# A minibinder on a thiamine pyrophosphate enzyme domain

Our starting design is a helical minibinder of 79 residues, set against a thiamine pyrophosphate enzyme N-terminal TPP-binding domain-containing protein from Rhodobacterales. Every structure and outcome here comes from computed predictions, with no affinity measured.

The target sequence: MANTDFSVPASRVHDILREKGVNAVTTVPDFIQFALHDRLLNDPGMTYVECAAENQALTCAMGMYVGGMEPIVMVQNQGLFNCINTLRSVGIDANIPLVILVGAFGREFDNLGKPLTESRRVMVNRTQPVVEALKLPFYAIETPDDLPRIAEAFDTARARKQAAVVHFGYFPAWN

The starting binder: MDRAELYANMLAVIREPGQLTDAETDAAALGFLIARIILKAKGIDSSPEAEAEDKAFLRELLELVTDPEIREKIREYLS

Co-folded model of the target and the binder:
Amino acid sequence: MANTDFSVPASRVHDILREKGVNAVTTVPDFIQFALHDRLLNDPGMTYVECAAENQALTCAMGMYVGGMEPIVMVQNQGLFNCINTLRSVGIDANIPLVILVGAFGREFDNLGKPLTESRRVMVNRTQPVVEALKLPFYAIETPDDLPRIAEAFDTARARKQAAVVHFGYFPAWN
Amino acid sequence: MDRAELYANMLAVIREPGQLTDAETDAAALGFLIARIILKAKGIDSSPEAEAEDKAFLRELLELVTDPEIREKIREYLS
């Protein structure tokens, strides 16, 4: 399999976000999700806010949610670890149903198509276990067949009034 | 969840001793403030009632925020 077989189309991700009513993005931008960032930054229907820290991205999304917006948060895996306590406070204790899109920075090529927990990189192999230890839903997006899991993440977050994590295992494609 | 419930949930989290570090509290306050400034500039959720609720929440946060620059930004919004 070529590495590009693990790239989901950023256009399809963008369409799903629109269908779920997403109209705001808060982010500390990441290289993995760059194709998706470019689409969202250039979408006039999105309020796109670049934050200085991942904690701020979460609480900015909280402030937008209070205002009746439907935000997502976009960070990389290291950024998720950097804001784990704020994720607990906003996404669990405050019952704010944020969907958080996470890019798998540093994943080695020979792990593609294998379980994330078998990666030799701690940043990769500990992301799912940490999210699951918080009892938050984790939706791995590894191939285009996984795209429906993005919509499921929104449905789950909204039903539970809790955050949900969508994890891109490789670079989304430029369409 | 209605606005009153959202604000109550957020205050309960932020006020509980030991829930957030000072740095986390400062970042939370700034993130919220940025969102409210942006939405008001766009004319979203900007009624007098919404503004009064935002200011009440920010007054509670101001008692907890330690970073002088963030405190000044909150005071500017409140004025």
């Amino acid at each position: 399999m070529a590495n590009t077989d693990f790239s989901v189309p950023a256009s399809r991700v963008h369409d799903i976000l629109r269908e779920k009513g997403v109209n705001a993005v808060t982010t500390v931008p990441d290289f993995i999700q760059f194709a998706l960032h470019d689409r969202l930054l250039n979408d006039p229907g999105m309020t796109y806010v670049e934050c200085a820290a991942e904690n701020q991205a979460l609480t900015c999304a909280m402030g937008m949610y209070v205002g009746g917006m439907e935000p997502i948060v976009m960070v990389q895996n290291q950024g998720l670890f950097n804001c784990i306590n704020t994720l607990r406070s906003v996404g669990i204790d405050a019952n704010i149903p944020l969907v958080i899109l996470v890019g798998a920075f540093g994943r080695e090529f020979d792990n593609l198509g294998k379980p994330l927990t078998e990666s030799r990189r701690v940043m990769v192999n500990r992301t799912q276990p940490v999210v699951e230890a918080l009892k938050l839903p984790f939706y791995a997006i590894e191939t285009p067949d996984d795209l429906p899991r993005i919509a499921e993440a929104f449905d789950t977050a909204r039903a539970r009034k809790q955050a949900a994590v969508v994890h891109f295992g490789y670079f989304p494609a430029w369409n | 969840m209605d606005r009153a419930e959202l604000y109550a949930n957020m205050l309960a989290v932020i006020r509980e001793p030991g829930q957030l570090t000072d740095a986390e509290t400062d970042a939370a306050a700034l993130g919220f403030l940025i969102a409210r400034i942006i939405l008001k500039a766009k004319g979203i959720d900007s009624s007098p009632e919404a503004e009064a609720e935002d200011k009440a929440f920010l007054r509670e946060l101001l008692e907890l925020v330690t970073d002088p620059e963030i405190r000044e930004k909150i005071r500017e919004y409140l004025s």

The binder's first helix lays Leu6, Tyr7, Met10 and Val13 across a largely nonpolar surface that includes the target's Met62, Tyr65, Val66 and Ala94. Its second helix runs past the target's Thr59, Cys60 and Gly63 toward Met64 and Met69. Around the connecting loop, the binder's Gln19 and Glu24 supply hydrogen bonds. Each trial makes one or more replacements in the running best, which for now is this design.

## Trial 1: Gln19 to Pro, Ile44 to Leu

The binder's Gln19 hydrogen-bonds to the target's Asn85 and Arg88, while Ile44 rests against the target's Met69. Predicted binding is greatly reduced. Leu44 preserves its contact, but Pro19 keeps only a backbone bond to Asn85. Losing the Arg88 bonds is a plausible cause, though the replacements are not tested separately.

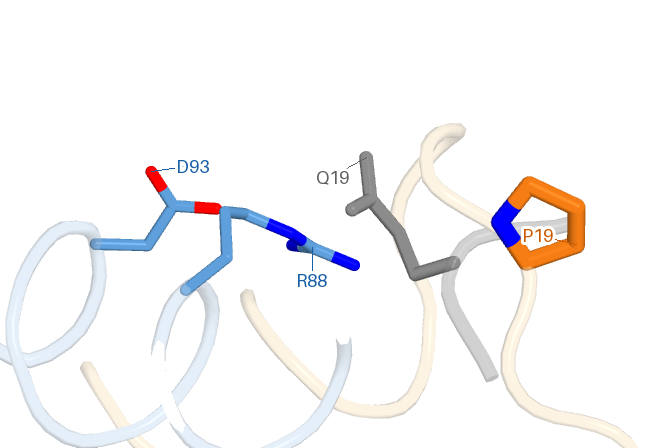
Gln19 to Pro near the target's Arg88 and Asp93, with the old side chain gray, the new one orange and target residues blue. The close-ups each come from a single predicted structure, whose polar contacts are dashed; the discussion ignores those that don't recur across predictions.

## Trial 2: Leu20 to Phe

In the binder's loop, Leu20 just grazes the target's Asn85 and Ser89. With phenylalanine, predicted binding is essentially unchanged, so leucine stays. The ring meets both residues more fully, but the binder's Gln19 loses its backbone bond to the target's Arg88, so gains and losses may cancel.

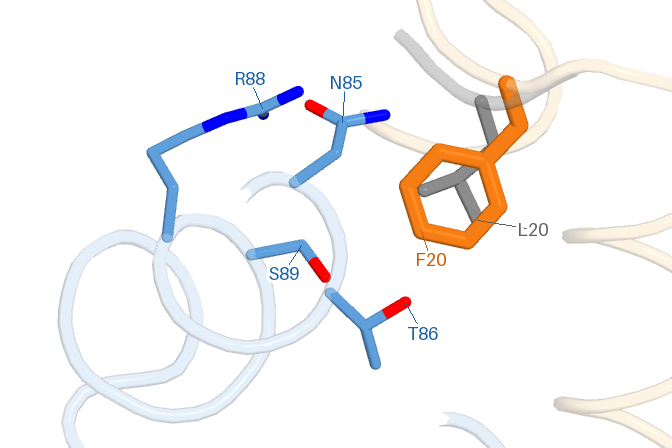
Leu20 to Phe beside the target's Asn85, Thr86, Arg88 and Ser89.

## Trial 3: Glu24 to Thr

Early in the binder's second helix, Glu24 lies against the target's Asn85 and hydrogen-bonds to it. This replacement sharply reduces predicted binding. Threonine only brushes the target's Thr86 and is probably too short to reach glutamate's polar partner.

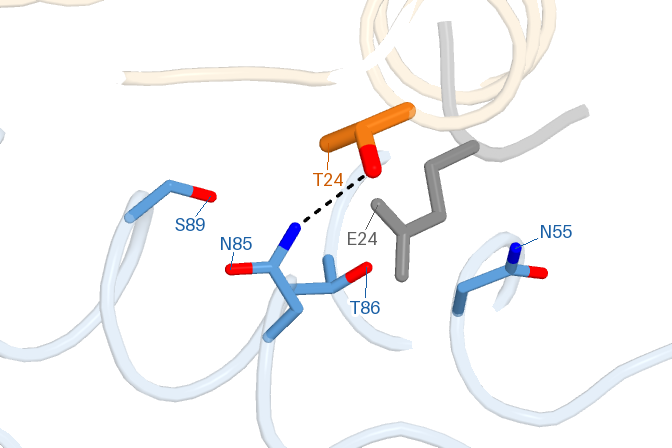
Glu24 to Thr among the target's Asn55, Asn85, Thr86 and Ser89.

## Trial 4: Ala8 to Arg, Ala35 to Lys, Lys40 to Arg, Glu51 to Asp

Of these binder residues, only Ala35 has a lasting contact with the target, at Cys60 and Gly63. Predicted binding is improved, and all four replacements enter the running best.

The binder shifts, with Lys35 against the target's Met69 and the other three still out of contact. The binder's Met10 gains the target's Gly63, and Val13 trades the target's Ser89 for Met62. The new seating may explain the gain, but we cannot credit any one replacement.

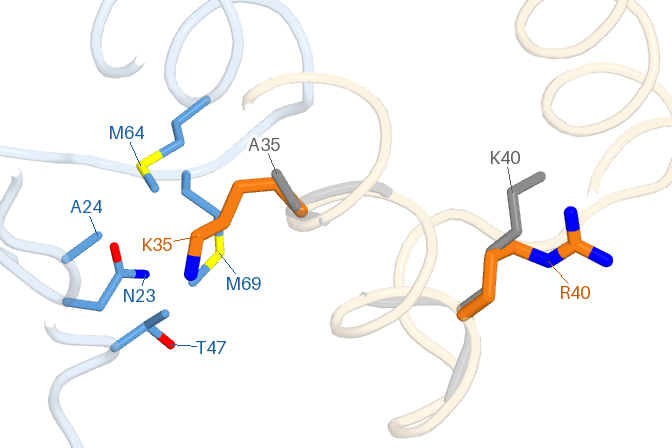
Ala35 to Lys and Lys40 to Arg, with the old binder overlaid on the new pose and the target's Thr47, Met64 and Met69 among the residues drawn.

## Trial 5: Tyr7 to Gln, Ala23 to Pro, Lys35 to Ala, Ile37 to Pro

The binder's Tyr7, Ala23 and Lys35 touch the target's Val66, Gln56 and Met69 respectively, while Ile37 has no regular partner. Together, the replacements leave predicted binding much reduced.

The pose moves. Gln7 retains Val66 and Ala35 meets the target's Gly63 and Met64, but neither proline engages the target. Proline lacks the backbone hydrogen that holds a helix together, making Pro37 a suspect, though an unproven one.

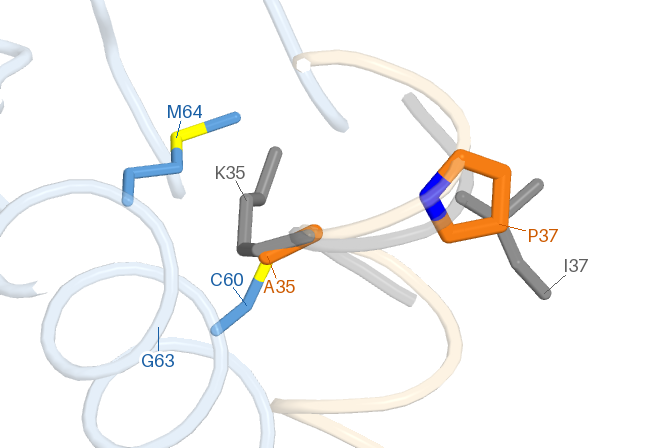
Lys35 to Ala and Ile37 to Pro near the target's Cys60, Gly63 and Met64, with the old binder overlaid on the new pose.

## Trial 6: Ile70 to Val

Ile70 sits in the binder's fourth helix, clear of the target. Predicted binding holds about steady, and isoleucine remains. Valine makes no contact either, as we might expect of a conservative replacement outside the interface.

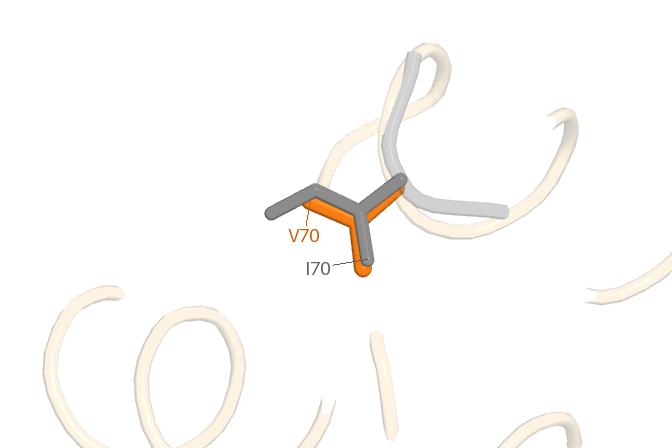
Ile70 to Val, with no target residue near enough to draw.

## Trial 7: Ala28 to Glu

The binder's Ala28, in the second helix, sets its methyl group against the target's Thr59. Here predicted binding is heavily reduced.

Glutamate reaches Thr59 and the target's Met62, probably forcing bulk and charge into a snug spot. Elsewhere, the binder's Val13 loses the target's Asp93 and Ala94. The binder's Glu16 gains a salt bridge to the target's Arg88, but also nears the like-charged Asp93.

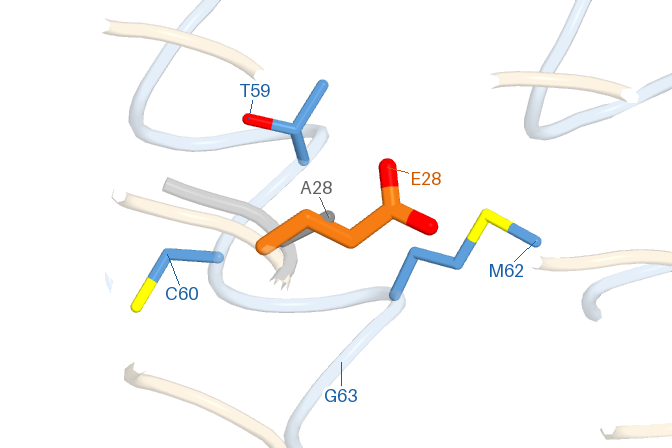
Ala28 to Glu beside the target's Thr59, Cys60, Met62 and Gly63.

## Trial 8: Ala27 to Leu

Next door, the binder's Ala27 nestles against the target's Gln56 and Cys60. Leucine brings a large reduction in predicted binding. The binder adopts a different pose, with Leu27 on the target's Cys60 and Met64, suggesting that the original arrangement has no room for it.

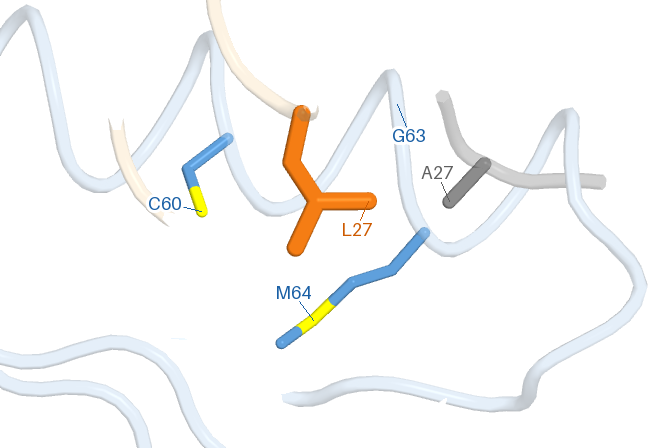
Ala27 to Leu by the target's Cys60, Gly63 and Met64, with the old binder superimposed on the new pose.

## Trial 9: Gly18 to Lys

Gly18, in the binder's loop, makes glancing contact with the target's Asn85. Predicted binding is strongly reduced. Lysine finds no stable partner, and the binder's Gln19 loses a hydrogen bond to the target's Asp93. The contacts explain little, but the loop may need glycine's backbone freedom.

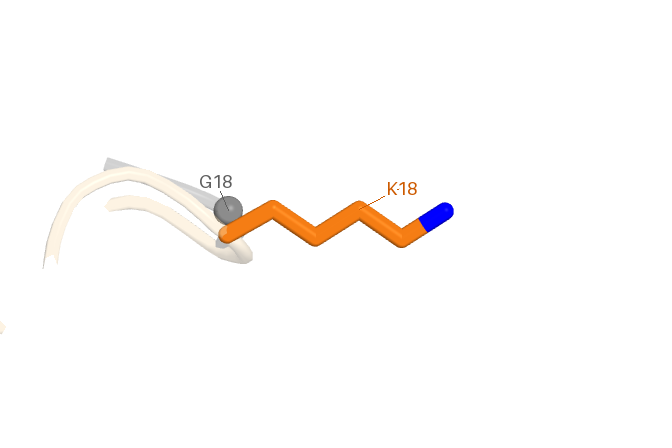
Gly18 to Lys, with no target residue within drawing range.

## Trial 10: Phe32 to Glu

From the binder's second helix, Phe32 covers the target's Gly63, Val66 and Gly67. Predicted binding is reduced, though less severely than in the last trial. The binder docks differently, and Glu32 only skims the target's Thr59. Glycines leave backbone exposed, which a flat ring probably covers better than a carboxylate that prefers water.

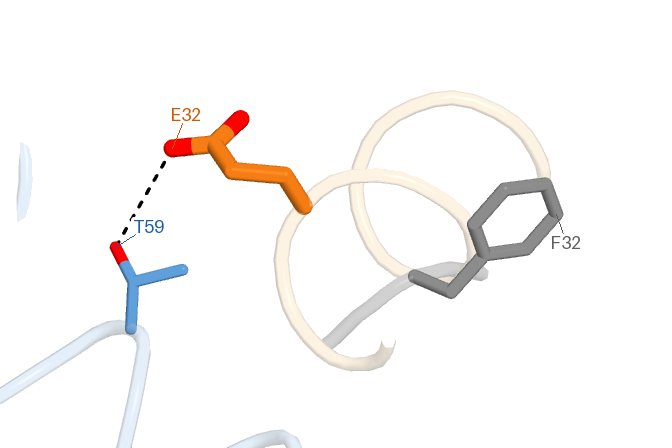
Phe32 to Glu near the target's Thr59, with the old binder superimposed on the new pose.

## Trial 11: Leu6 to Phe, Gln19 to Tyr, Ala28 to His, Gly31 to Tyr

The binder's Leu6 contacts the target's Tyr65 and Val66, and Gln19 hydrogen-bonds to the target's Arg88, Ser89 and Asp93. The binder's Ala28 meets the target's Thr59, while Gly31 lightly touches the target's Cys60, Gly63 and Met64.

With four rings introduced, predicted binding is greatly reduced. No reliable pose emerges, so we have no new contacts to read. Crowding seems likely, but we cannot say where.

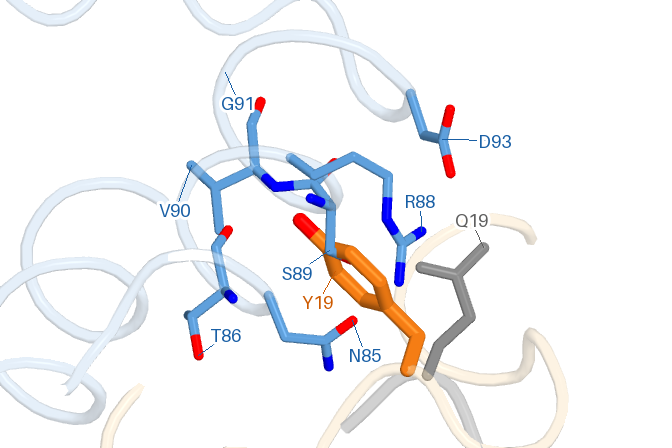
Gln19 to Tyr, with the variant placed on the earlier pose near target residues including Asn85, Arg88, Ser89 and Asp93.

## Trial 12: Ala23 to Lys, Ala28 to Lys

These binder alanines face the target's Gln56 and Thr59 respectively. The pair reduces predicted binding by a wide margin.

Lys23 hardly reaches Gln56, while Lys28 extends to the target's Met62, and the binder's Val13 again loses the target's Asp93 and Ala94. The resemblance to Glu28, despite the opposite charge, points toward size at position 28, although Lys23 may contribute.

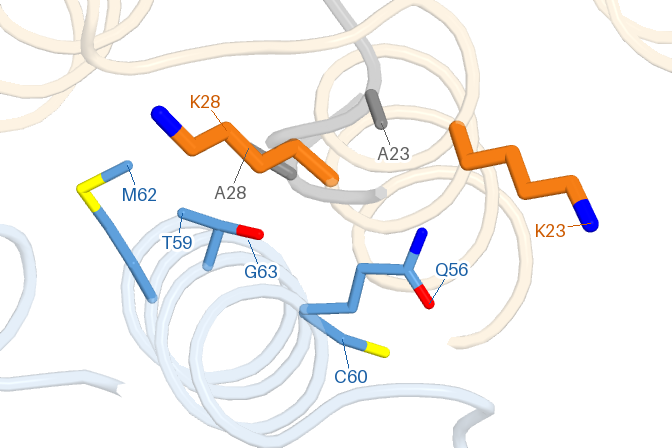
Ala28 to Lys and Ala23 to Lys along the target's Gln56, Thr59 and Met62.

## Trial 13: Ile14 to Leu, Gly31 to Met

Ile14, in the binder's first helix, makes no persistent contact with the target, and Gly31 only grazes the target's Cys60, Gly63 and Met64. This pair improves predicted binding and becomes the running best.

Met31 now lies firmly against that patch, while Leu14 brushes the target's Met62. Flexible, nonpolar methionine plausibly fills a gap, and it also favors a helix more than glycine does. Neither replacement is tested alone, so the credit stays shared.

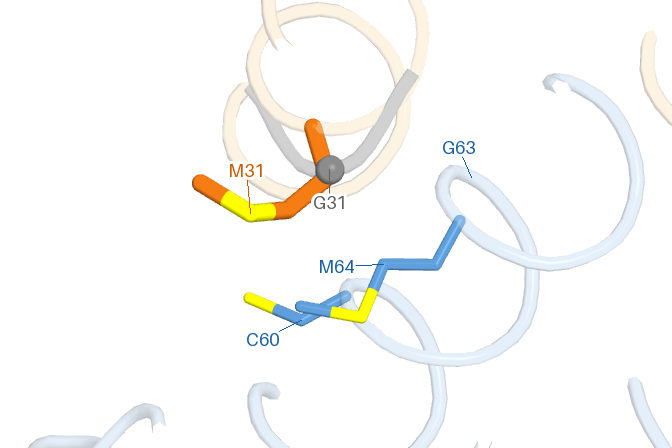
Gly31 to Met against the target's Cys60, Gly63 and Met64.

## Trial 14: Ala23 to Val, Ala28 to Glu

We return to the binder alanines beside the target's Gln56 and Thr59. Predicted binding is sharply reduced, and the binder cannot be placed with confidence. Glu28 was already costly alone, so it may be enough to explain this, leaving valine's effect unknown.

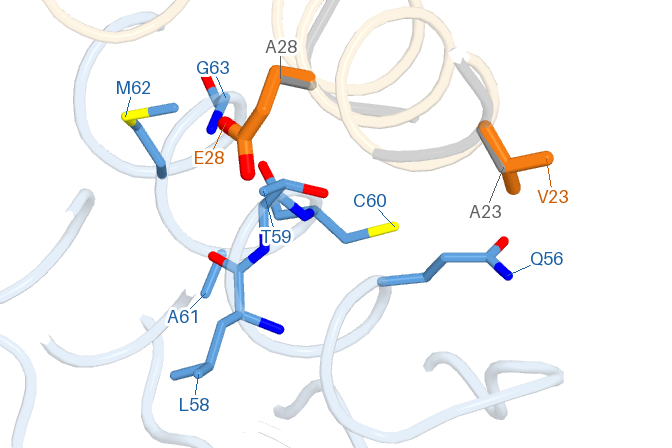
Ala23 to Val and Ala28 to Glu, with the variant placed on the earlier pose near the target's Gln56, Thr59 and Met62.

## Trial 15: Glu24 to Tyr

In the running best, the binder's Glu24 hydrogen-bonds to the target's Asn55 and Thr86, and through its backbone to Thr59. Tyrosine leaves predicted binding far reduced, with no dependable pose. Since smaller threonine also fared poorly, the site seems to want glutamate's combination of reach and hydrogen-bond acceptors.

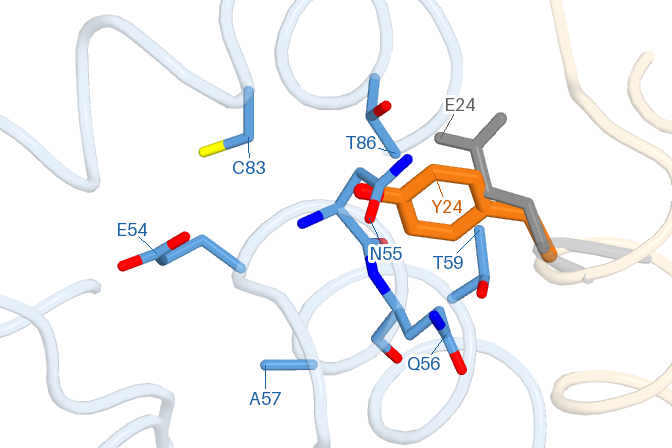
Glu24 to Tyr, with the variant placed on the earlier pose near the target's Asn55, Gln56, Thr59 and Thr86.

## Trial 16: Ala23 to Glu

This time the binder's Ala23, against the target's Gln56, is replaced alone. Predicted binding is effectively unchanged, and alanine is retained. Glutamate keeps the same contact, suggesting room for a longer side chain but little to gain from this one.

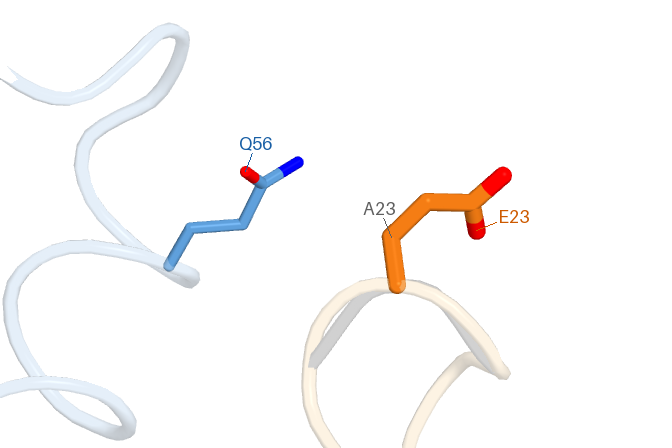
Ala23 to Glu next to the target's Gln56.

## Trial 17: Met10 to Leu, Gln19 to Glu, Leu20 to Gln, Glu24 to Asp

The binder's Met10 spans the target's Met62, Gly63 and Val66. Gln19 makes a backbone bond to the target's Asn85, Leu20 touches the target's Thr86, and Glu24 holds the bonds we just saw. Predicted binding is greatly reduced.

Glu19 gains a salt bridge with the target's Arg88, but Leu10 loses Gly63 and Gln20 makes only faint contacts. Asp24 keeps just its backbone bond to the target's Thr59. This fits a need for glutamate's length, though the blame cannot be apportioned.

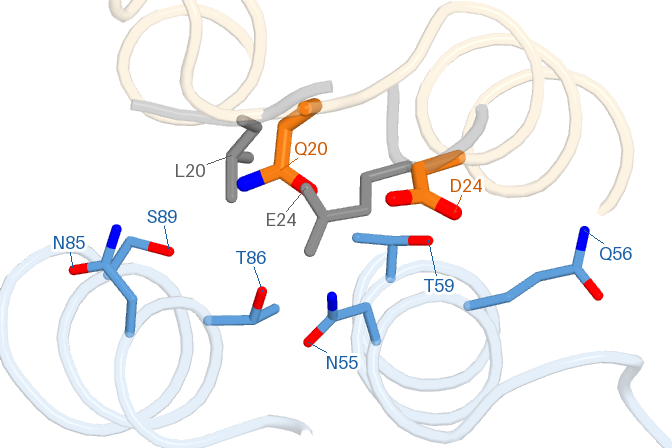
Glu24 to Asp and Leu20 to Gln around the target's Asn55, Thr59, Thr86 and Ser89.

## Trial 18: Lys35 to Ala

The binder's Lys35 lies against the target's Met64 and Met69. With alanine restored, predicted binding is improved, and we keep the replacement.

Ala35 holds both methionines and adds the target's Gly67. The binder's Arg36 now hydrogen-bonds to that glycine's backbone, and Ile38 gains Met69. A small side chain probably lets the helix settle closer, so trial 4 may have gained despite its lysine, although the surrounding design has since changed.

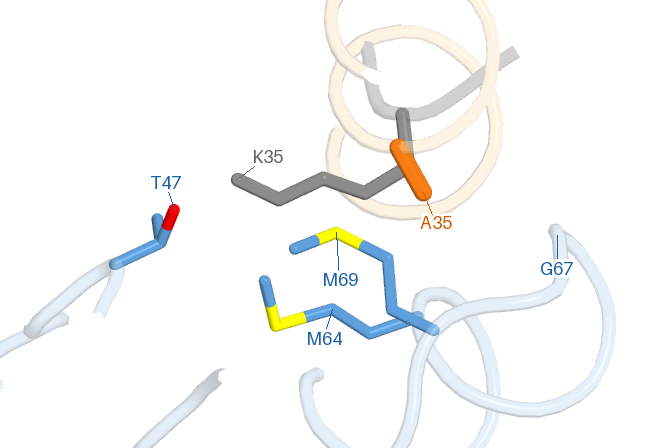
Lys35 to Ala near the target's Thr47, Met64, Gly67 and Met69.

## What this target wants

That last design is the best overall, with a confidently modelled interface and predicted binding greatly improved over the start. It carries Ala8 to Arg, Ile14 to Leu, Gly31 to Met, Lys40 to Arg and Glu51 to Asp.

The final binder: MDRAELYRNMLAVLREPGQLTDAETDAAALMFLIARIILRAKGIDSSPEADAEDKAFLRELLELVTDPEIREKIREYLS

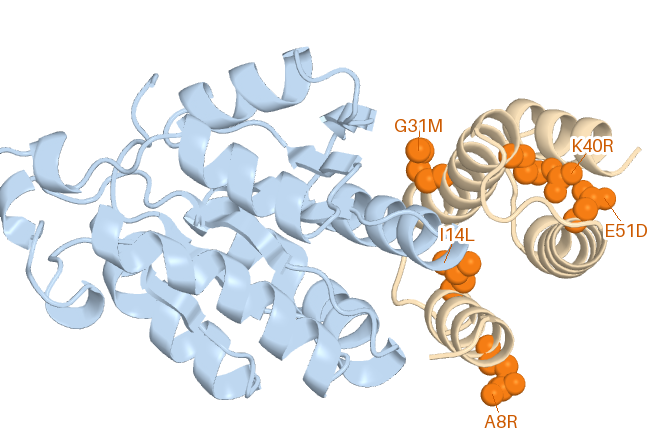
The final complex, with the target pale blue, the binder pale orange and side chains that differ from the start as orange spheres.

The predictions favor nonpolar coverage of the target from Cys60 to Met69. The binder's Leu6, Tyr7, Met10 and Val13 provide it from the first helix, and Met31, Phe32, Ile38 and Leu39 from the second. Between those larger side chains, they favor small alanines at binder positions 27, 28 and 35.

At the polar end, the predictions favor a flexible Gly18 and a long, acidic Glu24 on the binder, the latter finishing against the target's Asn55, Gln56 and Thr59. The binder's Gln19 bonds to the target's Asn85 and Arg88, and Glu16 pairs with Arg88, though neither binder residue is tested alone.

They argue against bulk at binder positions 27 and 28, an acid in place of Phe32, a shorter or aromatic residue at 24 and, more tentatively, proline within the second helix.